The surface this binder covers on the Cupriavidus phage terminase small subunit is mostly helical, with a short loop along one side. It offers a tryptophan and a histidine side by side, an arginine, a pair of acidic residues and several small hydrophobic patches. The binder is a 63-residue minibinder that lays two helices across it.

Target sequence: MAAPKKKRNKAYRPRDVRTNIAALLFESDQPLSQSDRATILGAAHWSVQALARGAATRDDWHTIVNALNASQVLCEKAGNREVGLAVVYAAQNAMINVGERCKALGALRLGVGDLPKINEAMALYEDLLATVTKRQHAAALIEADRRIRAGNVVRLKKEGTRRMPAAGLAEDRAAA

Starting binder: DLEALLEAYDIALREYYKKIEEFAEKGESGDPAVIEEFKQLQENFRRFIKAFSEAYEELLKKQ

Predicted structure:
């Protein structure tokens, strides 16, 4: 049970997944390995479990939403996208509800109907990861990050949790 | 109850990771038997997740 605590400095410095994106862009067109896919998907499921327990952090919320946003990008490039996007959108809306409850209640909480939608999207993400190369996955993560900064996907922010049209490119520079 | 259900999820996640690591050393050879074991592992995990979600929703609705 203590494995996550042994491996990470979660309280001091969150795992900065973005420092590895440039390295992934130089990967060949090789498929993601079984181990890579399990690691990516497991991180999302650990965050879903934290959310179901009522102990999710902001990082957990972002881990789930980033997976959903990456799934959206991957589905948009797939040939049979309509069904996949409906699954992703339902899960994104569930995560919007979670964000709204955080504003209202002070905690990230699942409501009725949220978890099945999120888990259906996690199964879709697993399927998508089995079909893409390392380069394709890295590109989807980069595009999802760009959309978050532009306000075109779900993000947790002060004035509301909803998708917004792109505004400008500069307002979400990493100035914490 | 909810605590027992959440513990089952945690256990299932740890077992999934452990089995994936065990198959990572064997699975990239392309051996059909190993690939089939991996598909079965994934299907079992998905069935568990679906059942967990349904049970969690039932508990949540009773509140």
């Amino acid at each position: 049970m203590a494995a996550p605590k042994k491996k990470r400095n979660k309280a001091y410095r969150p795992r900065d997944v973005r420092t590895n994106i440039a390295a992934l862009l130089f990967e060949s067109d090789q498929p993601l390995s079984q181990s890579d896919r399990a690691t990516i998907l497991g991180a999302a499921h650990w965050s879903v479990q934290a959310l179901a327990r009522g102990a999710a952090t902001r990082d957990d919320w972002h881990t789930i939403v980033n997976a959903l946003n990456a799934s959206q990008v991957l589905c948009e490039k797939a040939g049979n996208r309509e069904v996949g996007l409906a699954v992703v959108y339902a899960a994104q809306n569930a995560m919007i509800n979670v964000g709204e409850r955080c504003k209202a209640l002070g905690a990230l909480r699942l409501g009725v109907g949220d978890l099945p939608k999120i888990n259906e999207a996690m199964a879709l993400y697993e399927d998508l990861l089995a079909t893409v190369t390392k380069r394709q996955h890295a590109a989807a993560l980069i595009e999802a990050d760009r959309r978050i900064r532009a306000g075109n996907v779900v993000r947790l922010k002060k004035e509301g949790t909803r998708r917004m049209p792109a505004a400008g490119l500069a307002e979400d520079r990493a100035a914490a | 109850d909810l605590e027992a259900l959440l513990e089952a999820y945690d256990i299932a996640l740890r077992e999934y990771y452990k089995k994936i690591e065990e198959f990572a050393e064997k699975g990239e050879s392309g051996d059909p038997a190993v690939i089939e074991e991996f598909k079965q592992l994934q299907e079992n995990f998905r069935r568990f997740i679906k059942a967990f979600s349904e049970a969690y929703e039932e508990l949540l609705k009773k509140q």

All the structures and outcomes here come from computer predictions of the interface, and none has been measured. Each round changes the template, meaning the best design so far, and is compared with it.

Round 1 is R46Q, which is predicted to be severely damaging. The binder's R46, on helix 2, rests on the target's A123 and forms salt bridges with its E126 and D127. With glutamine there, no reliable binding pose emerges. Glutamine can hydrogen bond but has no charge, so the acidic pair probably needs a positive partner.

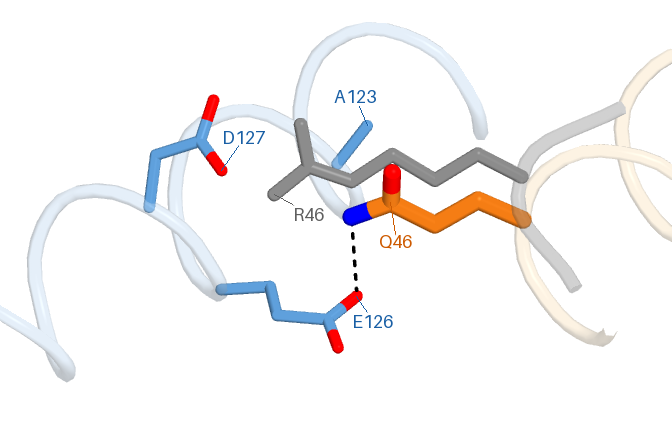
R46Q near target A123, E126 and D127, with the old side chain in gray, the new one in orange and target residues in blue. Each close-up shows one of several predicted models, with close polar atoms joined by dashes; the text goes by what most predictions agree on, which may be fewer bonds.

Round 2, Y9F+D10R, is predicted to be damaging. On helix 1 of the template, Y9 lies against target Q49 and D10 against target W46. The variant cannot be placed with confidence, and the effect of removing a hydroxyl cannot be separated from that of reversing a charge.

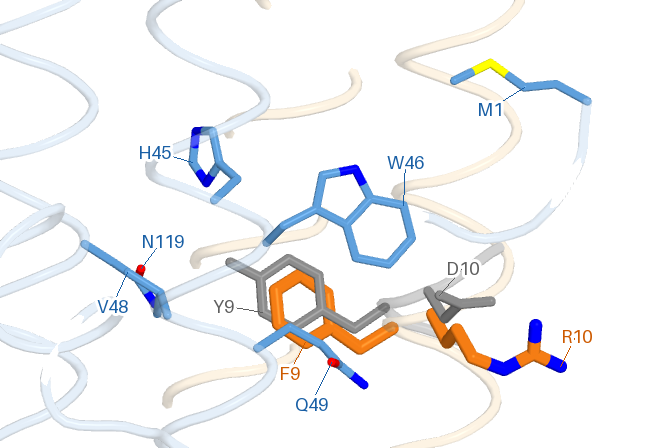
Y9F+D10R, with target residues including H45, W46, V48 and Q49.

In round 3, Y9H+E57S is predicted to be advantageous and becomes the template. Histidine keeps the packing against target Q49 and adds a hydrogen bond to it, a natural pairing of polar ring and amide. Binder E57 had packed against target V112 and P116 and hydrogen bonded to the G113 backbone, whereas serine only grazes them. The new bond is a plausible source of the gain, but neither change is tested alone.

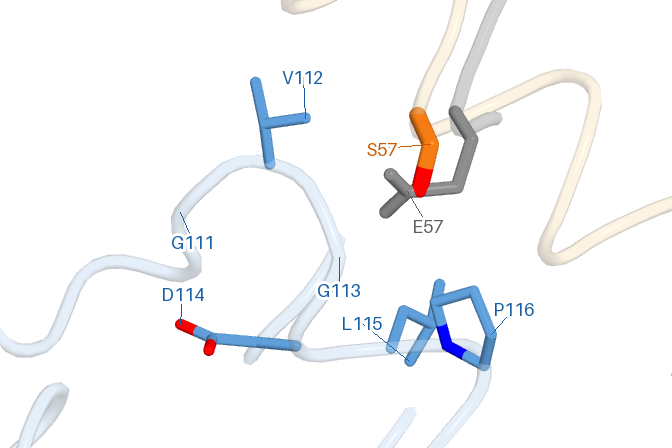
E57S beside the target stretch from G111 to P116.

Round 4 brings D10E, predicted to be strongly advantageous, and it is carried forward. In the current template, the aspartate hardly reaches target W46, Q49 and R53. Glutamate packs against W46 and forms a salt bridge with R53. The charge is the same, so the benefit likely comes from the reach of one extra methylene.

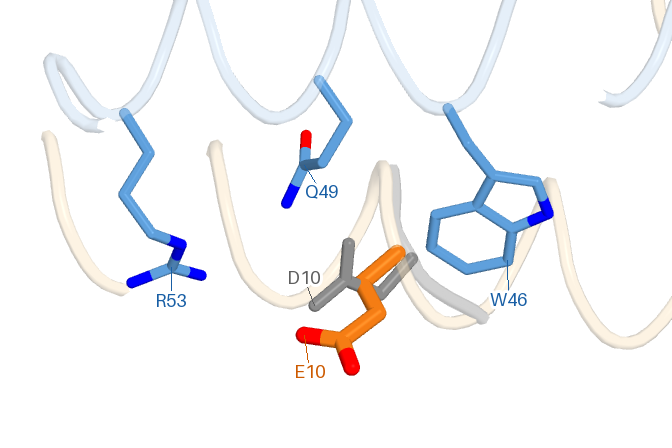
D10E with target W46, Q49 and R53.

For round 5, L6F+R46I, the predicted effect is severely damaging. Binder L6 packs against target A52 and R53 and has a backbone hydrogen bond with target Q49, while binder R46 holds the acidic pair. The variant has no dependable pose. Losing the arginine could be enough, as in round 1, so the phenylalanine cannot be judged.

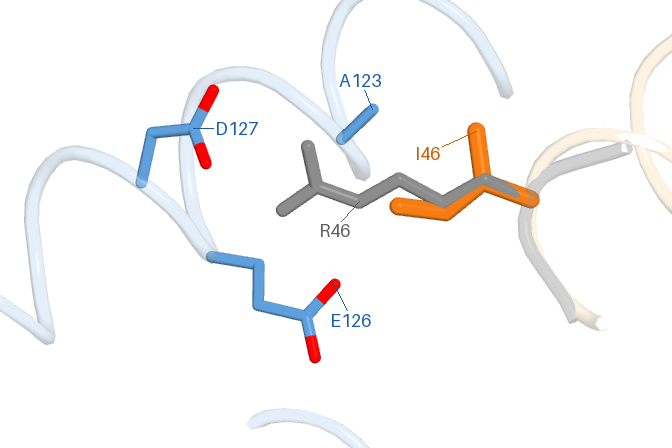
R46I laid onto the earlier design's pose, near target A123, E126 and D127.

Round 6 tries L6E, which is predicted to be very damaging. The leucine's packing on target A52 and R53 gives way to an uncertain pose. A nearby arginine might seem to invite an acid, but this spot appears to suit a nonpolar side chain, perhaps because a partly buried carboxylate is costly to desolvate.

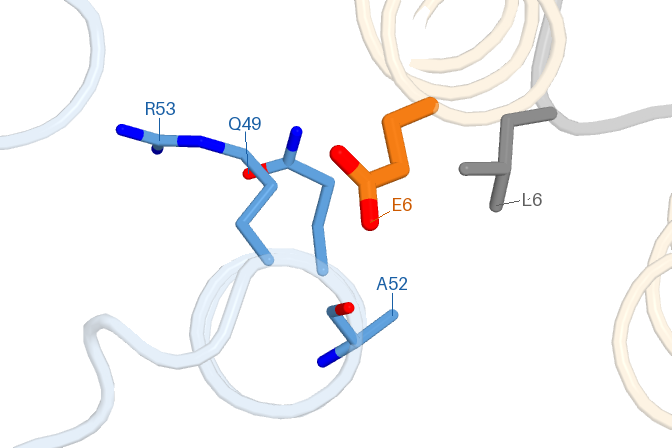
L6E with target Q49, A52 and R53.

E3R, in round 7, is predicted to be highly damaging. Binder E3 forms a salt bridge with target R53, while the arginine finds no stable contact. Binder E10 also loses its bridge to R53, and binder Q42 and R46 lose contacts with target E126 and A123, respectively. Repulsion between the new arginine and R53 may be unsettling the wider interface.

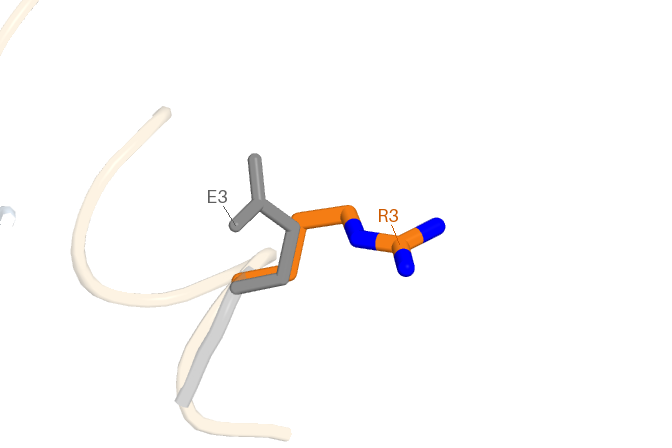
E3R with the old binder laid onto the new pose and no target residue close enough to draw.

Round 8 combines Y17N+I49V and is predicted to be damaging. The tyrosine covers target A38, L41 and G42, whereas asparagine only brushes G42 and W46. Valine keeps the isoleucine's contact with target N119 and adds H45, and binder Q42 stops packing on target E126. I suspect the missing ring, since a helical glycine leaves room for a large partner, but the two changes are not separated.

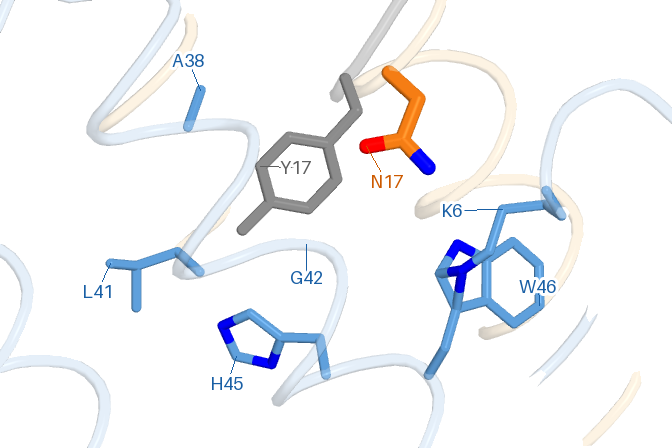
Y17N with target residues including A38, L41, G42 and W46.

In round 9, A24I is predicted to be advantageous and joins the template. Alanine scarcely meets target S35, while isoleucine packs against both Q34 and S35, apparently filling spare room at the edge of the interface. Binder Y17 also gains a hydrogen bond to the target's G42 backbone, although binder Q42 gives up its packing on target E126.

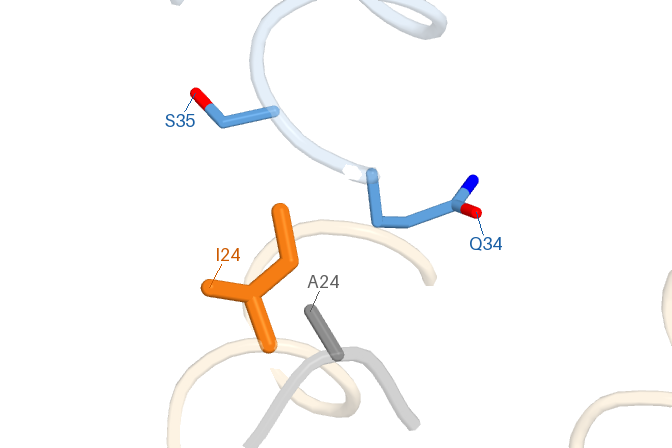
A24I with target Q34 and S35.

Round 10, L13E+R46Y, is predicted to be severely damaging. It puts a charge where leucine lay on target H45 and W46, and it removes the arginine that paired with target E126 and D127. No trustworthy pose results, and either change could be responsible.

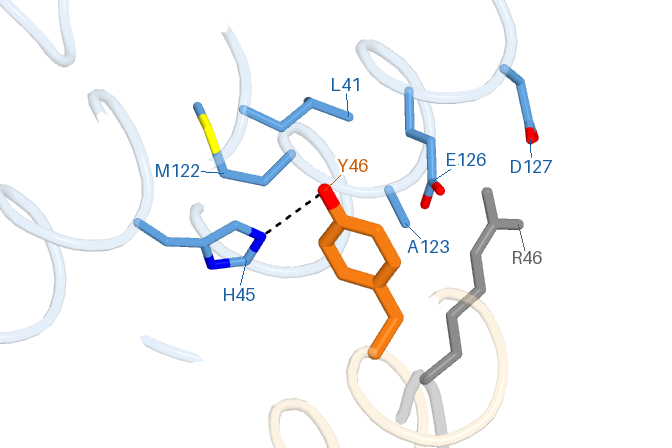
R46Y with target residues including M122, A123, E126 and D127.

The change in round 11 is Q42E, and its predicted effect is very damaging. The glutamine hydrogen bonds to target E126, but the glutamate engages target Q34 instead. Binder Y16 loses its own bond to E126, and binder I24 comes off Q34. The likely cause is that a hydrogen bond donor has become an acid facing another acid.

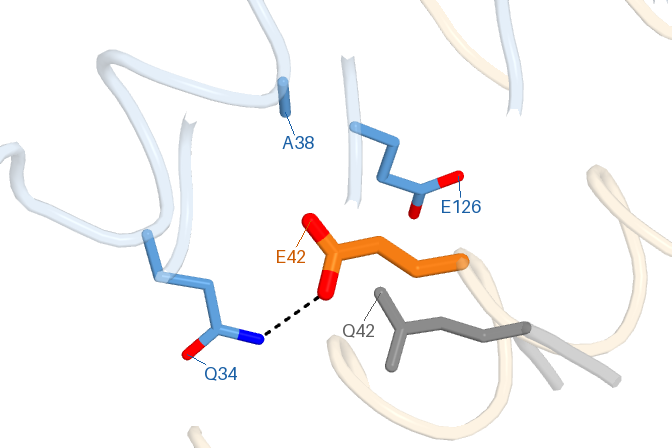
Q42E with target Q34, A38 and E126.

Round 12 is L6A, predicted to be tolerated with no real net effect, so the template keeps leucine. Alanine retains the backbone hydrogen bond with target Q49 and the packing on R53, but not that on A52. Binder E3 and E10 lose their salt bridges and H9 its hydrogen bond, while binder L13 and S57 gain contacts with target Q49 and G113, respectively. Those gains may compensate, and the result suggests that round 7 involved more than lost bridges.

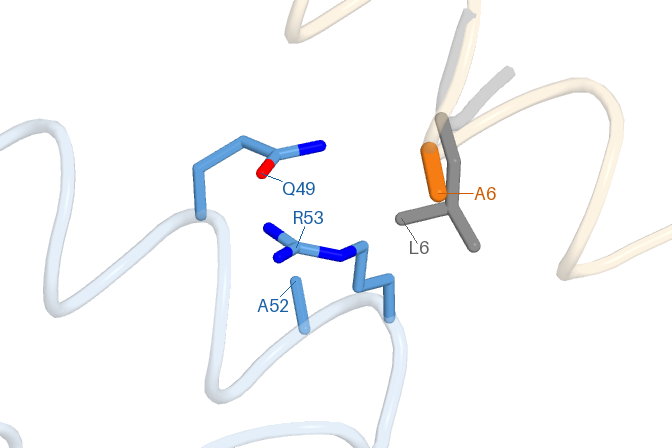
L6A with target Q49, A52 and R53.

E21L, in round 13, is predicted to be strongly damaging. Neither the glutamate nor the leucine makes a consistent contact with the target, so the contacts do not explain this one.

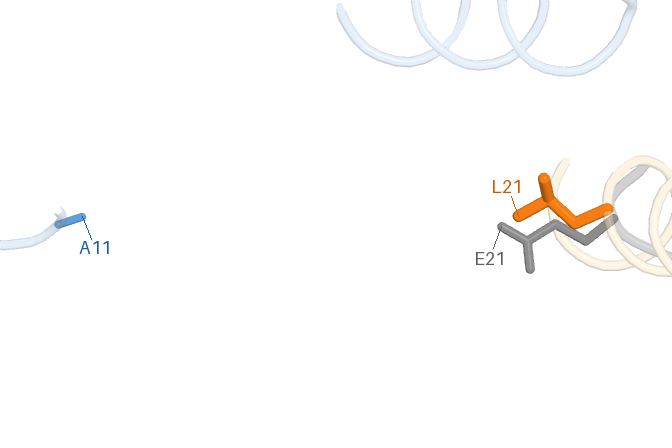
E21L with target A11.

Round 14 tests S57H, which is predicted to be damaging. Where serine made only glancing contact, histidine bonds to the target's G113 backbone and packs on P116. Elsewhere, however, binder Y16 leaves target E126 for A38 and G42, and binder Y17 and I24 lose their packing on target A38 and Q34, respectively. The local gain seems to cost a better fit along helix 1.

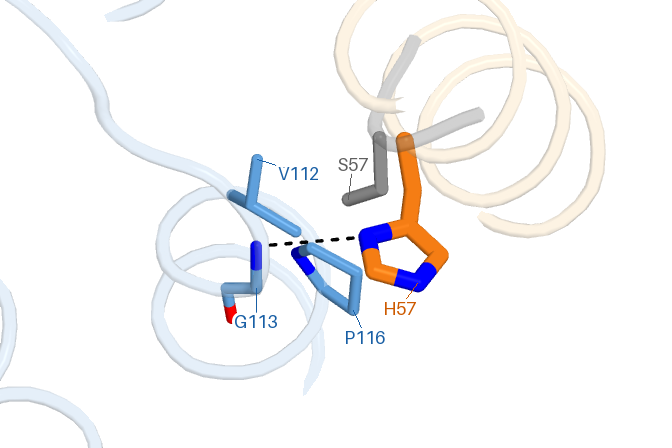
S57H with target V112, G113 and P116.

In round 15, the pair L6A+F38I is predicted to be severely damaging. The variant has no convincing pose. Because L6A alone is tolerated, suspicion falls on F38I or on the combination. Binder F38 lies against target Q34, and a shorter, branched side chain may be a poor substitute for its flat ring.

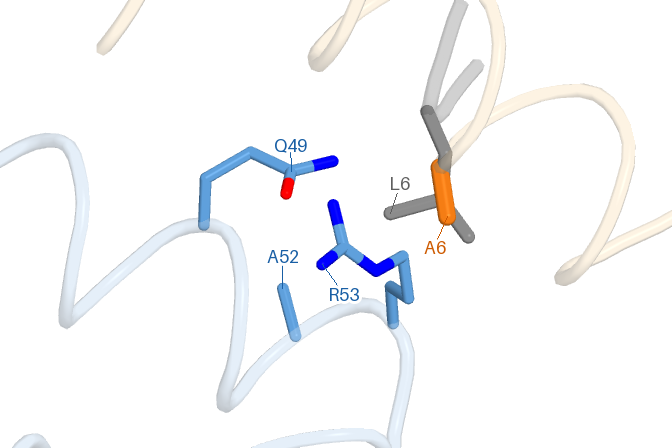
L6A, from L6A+F38I, with target Q49, A52 and R53.

Round 16 makes the change S53A, predicted to be highly damaging. Alanine still packs on target L115 and P116 and touches N119, but it cannot make the serine's hydrogen bond to N119. Helix 1 contacts also rearrange, with binder Y16 losing its bond to target E126. That small hydroxyl may help keep the whole binder in register.

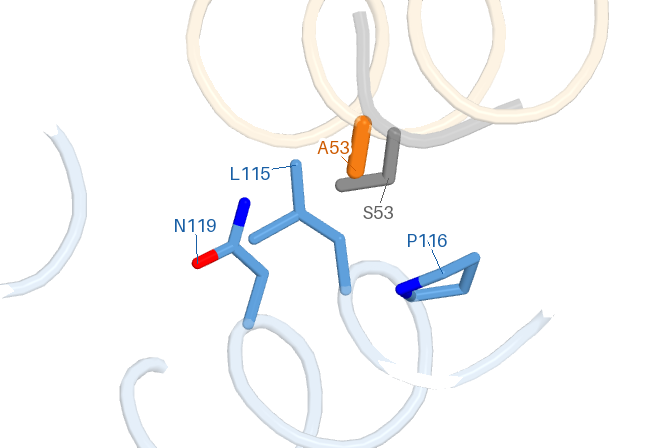
S53A with target L115, P116 and N119.

With R14Q in round 17, the predicted effect is damaging. Both side chains lie against target W46, so the contacts show no clear cause. A positive charge can interact favorably with an indole ring, but that is only a guess here.

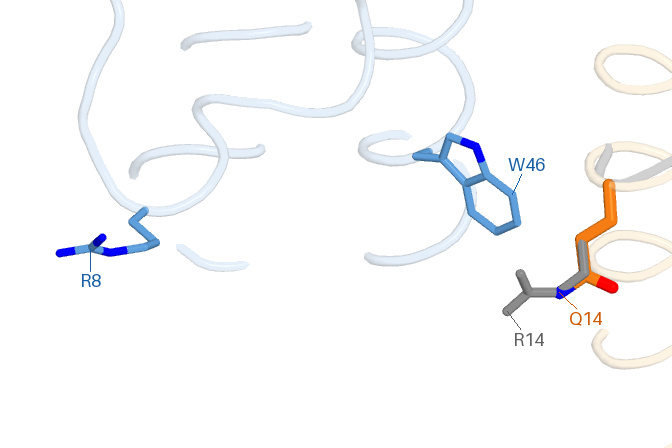
R14Q with target R8 and W46.

Round 18, L6I, is predicted to be tolerated, about level with the template, which stays as it is. Isoleucine preserves the packing on target A52 and R53 and the backbone bond with Q49. Binder E3 loses its salt bridge to R53 at no evident cost.

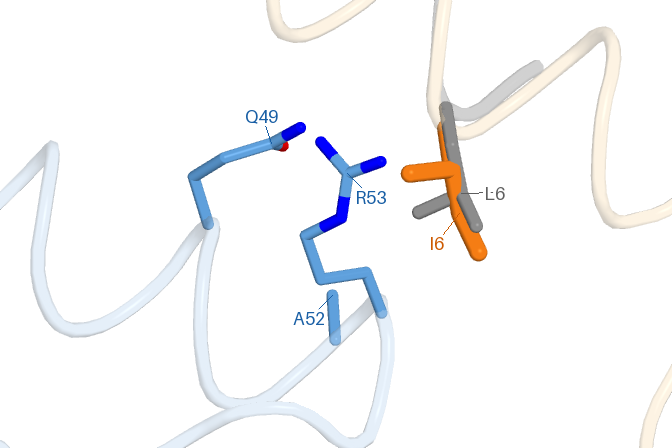
L6I with target Q49, A52 and R53.

The best design overall is the round 9 template, carrying Y9H+D10E+A24I+E57S. It is predicted to be far better than the start, with a confidently modelled interface.

Final binder: DLEALLEAHEIALREYYKKIEEFIEKGESGDPAVIEEFKQLQENFRRFIKAFSEAYSELLKKQ

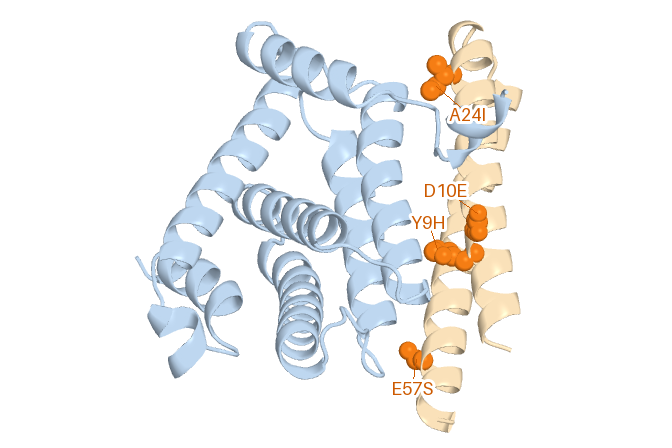
The whole final complex, with the target in pale blue, the binder in pale orange and the side chains that differ from the start as orange spheres.

For this target, the predictions favor matching its charged sites. Its E126 and D127 are best met by arginine at binder position 46, with the neutral donors Q42 and Y16 bonding to E126. Its R53 suits acids at binder positions 3 and 10, with glutamate reaching better than aspartate at 10. The binder should also keep the S53 hydroxyl for target N119 and the R14 arginine beside target W46. Histidine at 9 and serine at 57 are favored as a pair.

For packing, the predictions favor an aliphatic residue at binder position 6, where size is flexible, and isoleucine over alanine at 24. Binder L13, Y17 and F38 look worth keeping, though that evidence comes from double changes, and binder F45, F52, Y56 and L60 supply packing that is never varied. Avoid acids at binder positions 6 and 42, arginine at 3, leucine at 21, histidine at 57, and giving up the positive charge at 46.